The target is a thermonuclease family protein from Nocardia, possibly a single domain of it, and the binder is a 118-residue nanobody.

Target sequence: MSRVIDGDTVAILRDSSEVKIRMLGLDTPETEDPRTPVQCFGAEAAHHATALLAHKRVLVRPDPSQDRTDRYGRLLAYVWVDGALFNLDQIAQGFGYEYTYSPSHPYRYQREFHAAARYARAHDLGLWSPATCNGVTD

Starting nanobody: QVQLVESGGGLVRPGGSLRLSCAASGSISSDLSMGWYRQAPGKQRELVARILPTGNTKYADSVKGRFTISRDNAKNAVYLQMNSLKPEDTAVYYCNARRGVKRSDSYWGQGTQVTVSS

Computed backbone of the complex, before any changes:
Amino acid sequence: MSRVIDGDTVAILRDSSEVKIRMLGLDTPETEDPRTPVQCFGAEAAHHATALLAHKRVLVRPDPSQDRTDRYGRLLAYVWVDGALFNLDQIAQGFGYEYTYSPSHPYRYQREFHAAARYARAHDLGLWSPATCNGVTD
Amino acid sequence: QVQLVESGGGLVRPGGSLRLSCAASGSISSDLSMGWYRQAPGKQRELVARILPTGNTKYADSVKGRFTISRDNAKNAVYLQMNSLKPEDTAVYYCNARRGVKRSDSYWGQGTQVTVSS
């Protein structure tokens, strides 16, 4: 894993080239846009991704039911680290929201991601806590 | 493509009330985050209130206790009940809808004028 760009976006080295990965099913608060204010919990989501992914070998798996890349050229994929699905972990711990790009074309783990989002909200984890964002990152 | 239509703005005396409405139309899902922003002349646009599909809300400190945001998820509509209006509330009020959390994924209405004046 080359670097963490923000809580839902990383870069890896593949054959000596850097490839940007946009994690499927996950949307974390913004932290990297200098033109807009940092959203609540954006830094926390990026730090969590760094703590779990930095200097580790990750498995990157596209979803055949979804586009391979987004309009910015980033690879749309699931990221696995230490046997765990990191996209799911970010949601379950309250570092981001579940994100469905196309409701008519659900992604492979959508049911699990919805359950993780309900879990994080029900337990006031991360951004869902009244002490942090109360679920609203603006 | 999402289109937002605001209504309910107008002129009201201090202490009065208004109810703003915003309906989203076009190809939309019930998972939009919706809210109200306002911009007074010479000032930056500011968040007034936001509501998630889950019902979670956030209010600007200046309107807490006076304004109430609500939504109808079936219609993807959002409402702002504005009570105890003050001259400082005079502004153009904009409806906002956002898919996901990033501000770049926002849709904006054209705005409705609210004027609080004697």

The site consists mostly of target loops, including the stretches D27 to Q39, Y97 to Y101 and W128 to D138, along with R22 on a strand and R121 on a helix. Numbering is sequential along each chain and follows no antibody scheme. All structures and outcomes here are computed, and none has been measured. Each trial is compared with the parent sequence, the best design so far, which at first is the starting nanobody and has no reliable pose on the target.

Trial 1 combines N56->M in CDR2 with V101->H in CDR3 and is predicted to diminish binding. Neither parent nor variant docks reliably, so contacts cannot explain the result.

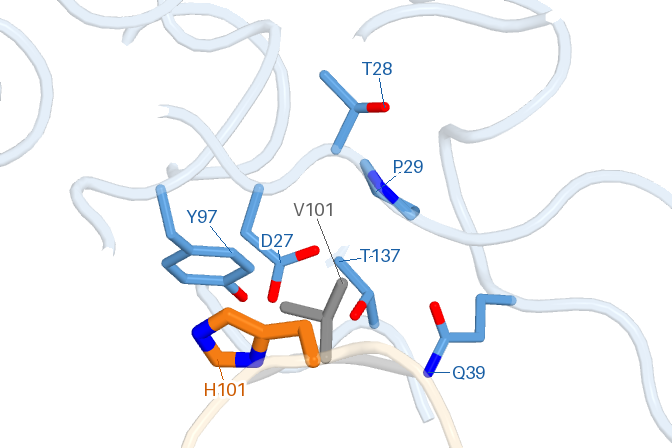
V101->H near target D27, Q39 and Y97, with the old side chain gray, the new one orange and target residues blue. The close-ups each come from a single predicted structure, whose polar contacts are dashed; the text counts only contacts that most of the models share.

Trial 2, D31->T in CDR1 with N56->W, is also predicted to diminish binding. It removes a charge and adds a large aromatic ring, but the placement stays uncertain.

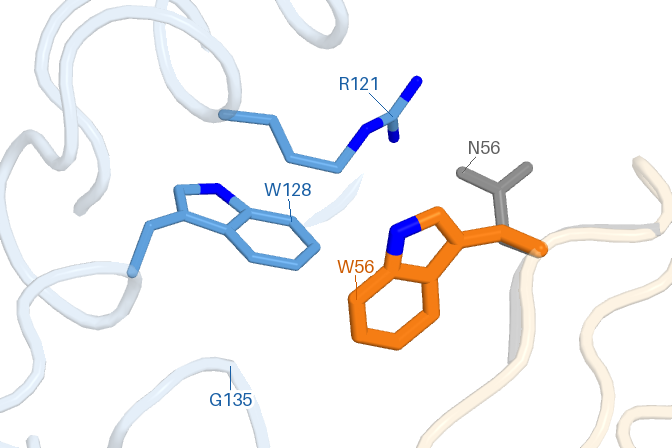
N56->W near target R121, W128 and G135, with the old binder overlaid on the new pose.

In trial 3, L52->F and N56->E in CDR2 accompany R103->K in CDR3, and predicted binding diminishes. There is again no dependable interface to interpret.

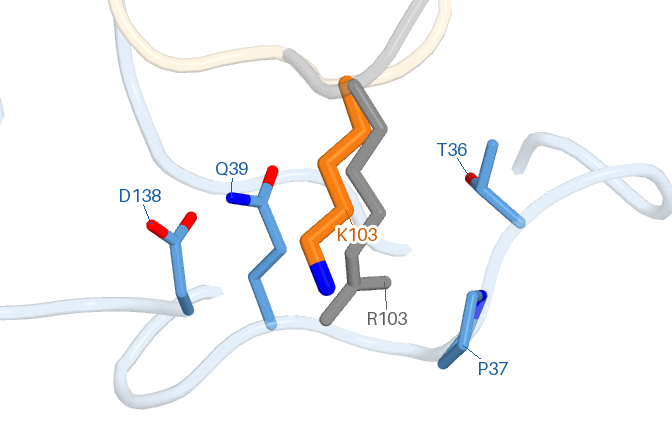
R103->K near target T36, Q39 and D138.

Trial 4 makes R50->W and T54->P in CDR2, which are expected to diminish binding. The pose remains unresolved, and the starting nanobody is still the parent sequence.

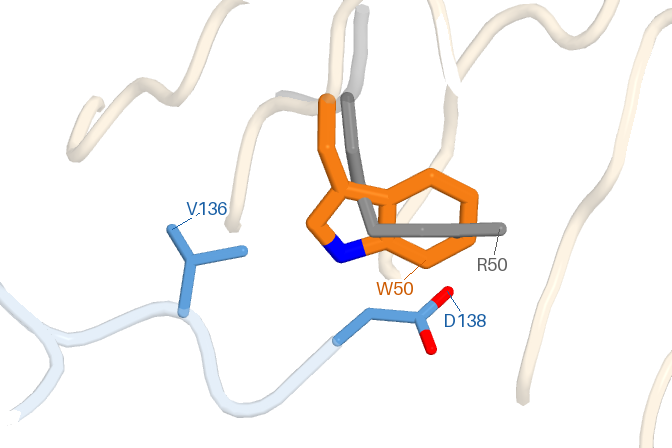
R50->W near target V136 and D138.

Trial 5 pairs T54->Q with V101->N and is predicted to boost binding. A defined pose appears. Binder Q54 lies against target R121 and hydrogen-bonds to it through its backbone. Binder N101 rests on target Y97, with backbone hydrogen bonds to D27 and Q39 and side-chain bonds to Q39 and T137. An amide plausibly suits this polar pocket better than valine, which cannot hydrogen-bond through its side chain, although either replacement could be responsible. Both enter the parent sequence.

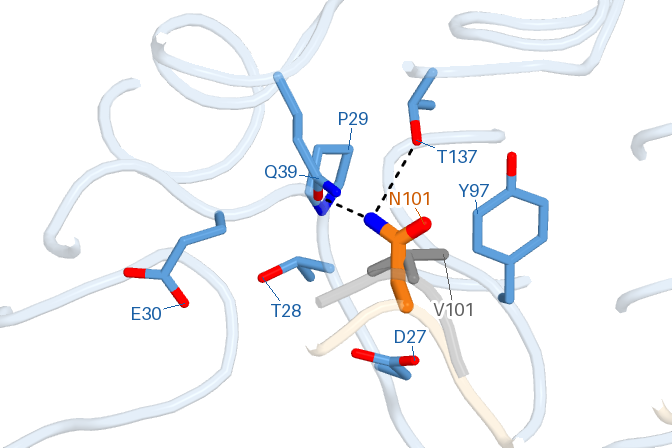
V101->N among target D27, Q39, Y97 and T137.

Trial 6 introduces L52->I, N101->T and R103->F, which together are predicted to boost binding greatly. Binder T101 keeps the backbone bonds but trades the side-chain bonds to target Q39 and T137 for bonds to D27 and the T28 backbone. It also nestles against D27 and P29 as well as Y97, consistent with threonine offering both a hydroxyl and a methyl group.

At binder position 103, arginine's hydrogen bond to target T36 and salt bridge with D138 give way to a phenyl ring lying across D33, R35 and T36. Binder I52 retains leucine's contacts with target W128 and V136 but not G135. Elsewhere, binder L47 and R50 reach target D138, and Q54 meets W128. The gain cannot be divided among the three replacements, and all are carried forward.

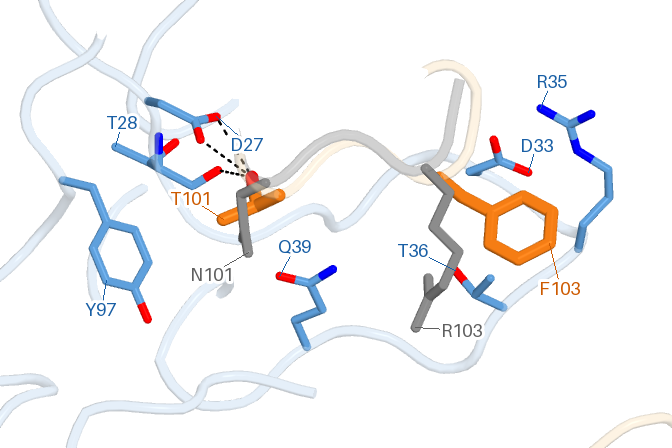
N101->T and R103->F with target D27, T28, D33, R35, T36, Q39 and Y97.

With T101->M and F103->L, trial 7 is predicted to diminish binding. Binder M101 keeps the backbone bonds and touches more of the target, including G96 and T137, but lacks the hydroxyl that bonded to D27 and T28. Binder L103 makes no lasting contact. Wider packing and a new bond from binder Y37 to target D138 apparently do not make up for these losses.

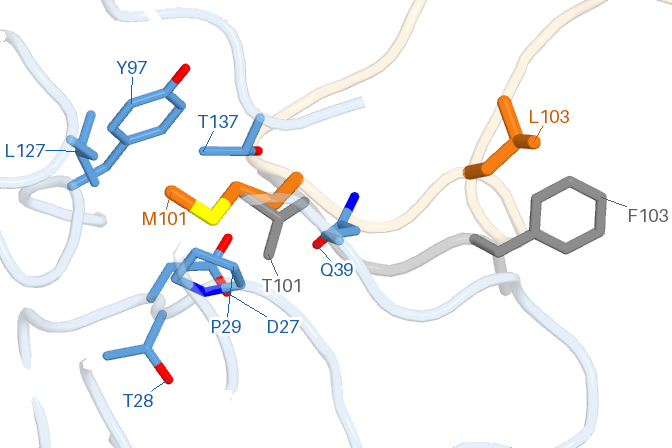
T101->M and F103->L with target D27, T28, P29, Q39, Y97 and T137.

Trial 8, I52->Q with G100->R in CDR3, is predicted to diminish binding sharply. Binder Q52 stays on target V136 and hydrogen-bonds to D138 but leaves W128. Binder R100 leans on target Y97, where glycine only grazed D27 and Y99. Some contacts form elsewhere, including a bond from binder S33 to D138, but binder L47 and K58 lose their hold on that residue. The polar group at 52 or the bulk at 100 may disturb the fit.

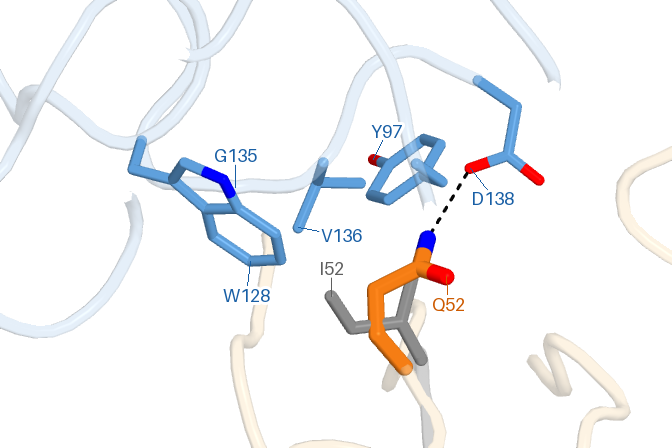
I52->Q near target W128, V136 and D138.

In trial 9, T101->E and D105->N in CDR3 greatly diminish predicted binding. Binder E101 puts a negative charge beside target D27 and E30, and of threonine's contacts only the backbone bond to D27 survives. Repulsion is the likeliest cause, since binder D105 only brushed target R71 and N105 makes no lasting contact. The contacts of binder F103 with target R35 and of L47 with D138 also disappear.

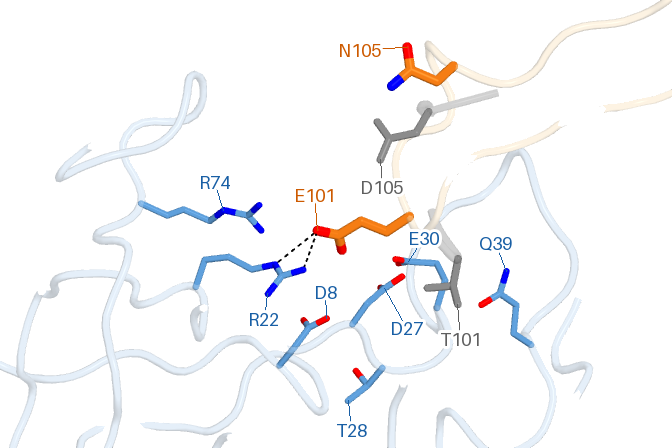
T101->E and D105->N with target D8, R22, D27, E30 and Q39.

Trial 10 alters CDR2 with I52->F, Q54->N and T57->S and is expected to diminish binding substantially. The larger binder F52 sits on target G135 and V136, away from W128. The shorter N54 gives up target R121 and bonds to the N134 backbone, while S57 loses threonine's faint contact with V136. The whole pose shifts, pulling binder R50 off target V136 and D138. Binder D31 gains a salt bridge with target R121 and a bond to H114 but approaches the like-charged E98. Side-chain size in CDR2 may therefore help set how the nanobody sits.

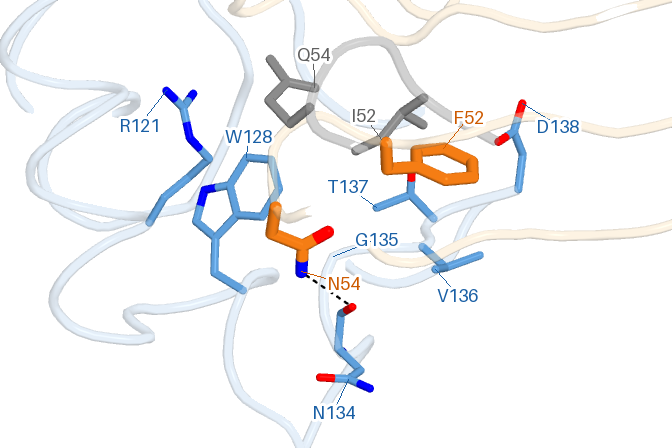
I52->F and Q54->N with target R121, W128, N134, G135 and V136.

For trial 11, which combines Q54->L, T101->H and D105->E, the model predicts greatly diminished binding. Binder L54 reproduces glutamine's contacts with target R121 and W128, and E105 is as peripheral as the aspartate was. The clearer change is at binder H101, which keeps the backbone bonds and the Y97 contact but loses threonine's side-chain bonds and close fit against target D27 and P29. The ring may be too bulky to sit as threonine does. Binder K102 gains a salt bridge with target E30, but binder I52 leaves target V136 and binder R99 leaves target Y99.

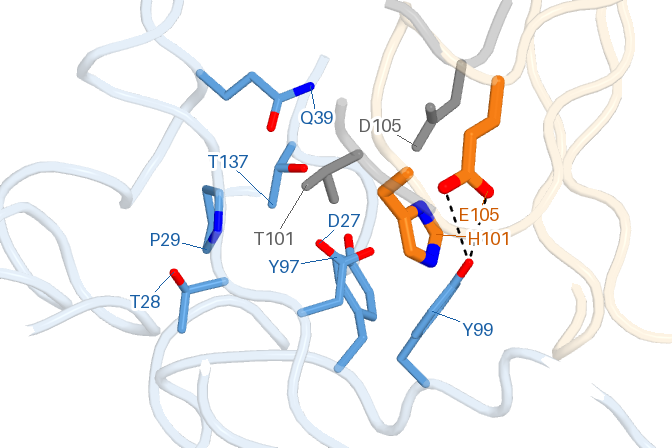
T101->H and D105->E with target D27, P29, Q39, Y97 and Y99.

Trial 12 makes R99->W and K102->Q in CDR3 and is predicted to diminish binding severely. The variant no longer docks reliably. In the parent sequence, binder R99 rests on target Y99, while K102 forms salt bridges with D8 and D27, bonds to the T28 backbone and touches E30. Removing positive charge from this acidic patch is a plausible cause, though the bulky tryptophan may contribute.

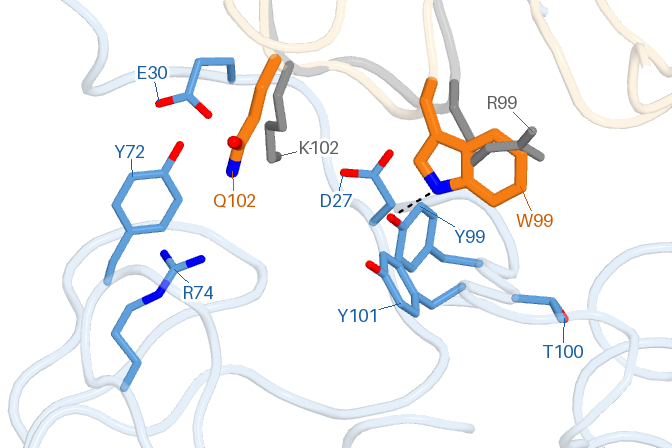
K102->Q and R99->W with target D27, E30, Y99 and Y101.

In trial 13, I52->Y, T57->P and S104->G bring a steep drop in predicted binding. No dependable pose remains. Of the replaced binder residues, only I52 was well engaged, against target W128 and V136; T57 skimmed V136, and S104 in CDR3 skimmed D33, R35 and Y72. Tyrosine may crowd the patch, and proline and glycine may alter the backbone, but these effects cannot be separated.

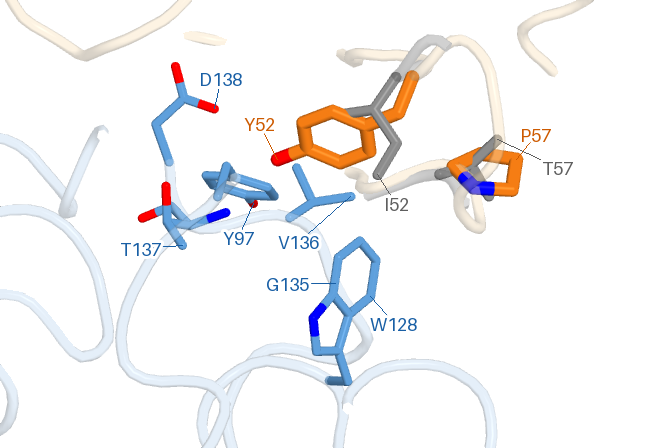
I52->Y and T57->P near target W128, V136 and D138, with the variant overlaid on the parent's pose.

Trial 14 changes CDR1 with D31->L and L32->I and is predicted to boost binding. Binder I32 reaches target Y97, which leucine did not, perhaps because its different branching presents a nonpolar surface to the ring. Position 31 has no lasting contact before or after, so its role is unexplained. Binder N56 now bonds to target N134, and R98 meets D138. The L47 contact with D138, the I52 contact with W128 and the Q54 backbone bond to R121 are lost. Both replacements join the parent sequence.

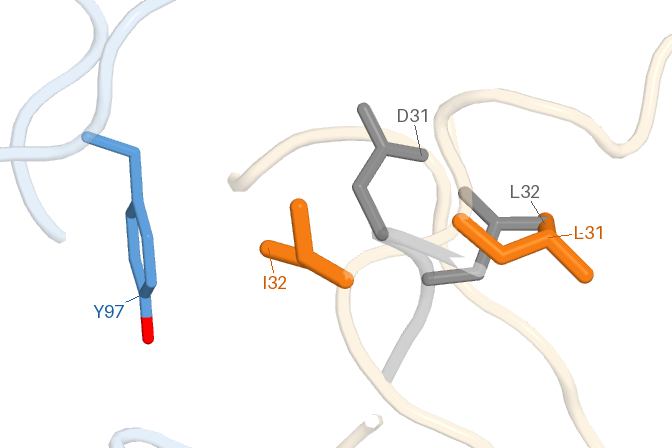
L32->I and D31->L with target Y97, the old binder overlaid on the new pose.

Trial 15, S33->Y in CDR1 with G100->A, is predicted to diminish binding greatly. The pose becomes unreliable. Binder S33 lay just within reach of target D138, and G100 of D27 and Y99, so there may be little room for larger side chains. Glycine may also permit a loop shape that other residues resist, which would fit trial 8 as well.

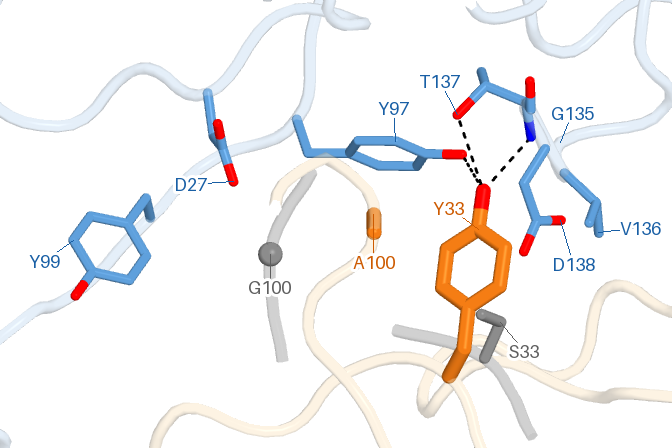
S33->Y and G100->A with target D27, Y97, Y99 and D138.

The best design is that of trial 14, carrying D31->L, L32->I, L52->I, T54->Q, V101->T and R103->F. It is predicted to bind far better than the starting nanobody, and its interface is modelled with confidence.

Final sequence: QVQLVESGGGLVRPGGSLRLSCAASGSISSLISMGWYRQAPGKQRELVARIIPQGNTKYADSVKGRFTISRDNAKNAVYLQMNSLKPEDTAVYYCNARRGTKFSDSYWGQGTQVTVSS

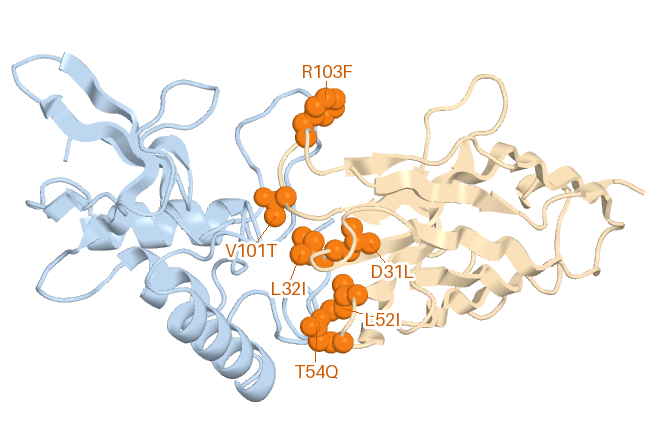
The final complex, with the target pale blue, the binder pale orange and side chains that differ from the start as orange spheres.

Against this target, the predictions favor a CDR3 matched to the acidic loop around D27. Binder position 101 does best with threonine, whose backbone bonds to target D27 and Q39 while its compact side chain bonds to D27 and T28 and fits against P29 and Y97. Binder K102 supplies positive charge to target D8, D27 and E30, despite nearby R22, and the aromatic F103 covers R35 and T36.

Around target N134 to D138, the favored binder offers the positive charges of R50 and R98 to D138, the polar groups of K58 to the D138 backbone and of N56 to N134, and a medium-sized aliphatic I52 to G135 and V136. Binder Q54 on target R121 and I32 on target Y97 complete the interface.

The predictions disfavor an acidic or bulky residue at binder position 101, loss of the charge at 102 or the ring at 103, aromatic or polar residues at 52, and larger side chains at 33 and 100. Every trial changes several residues at once, so each of these preferences is an inference.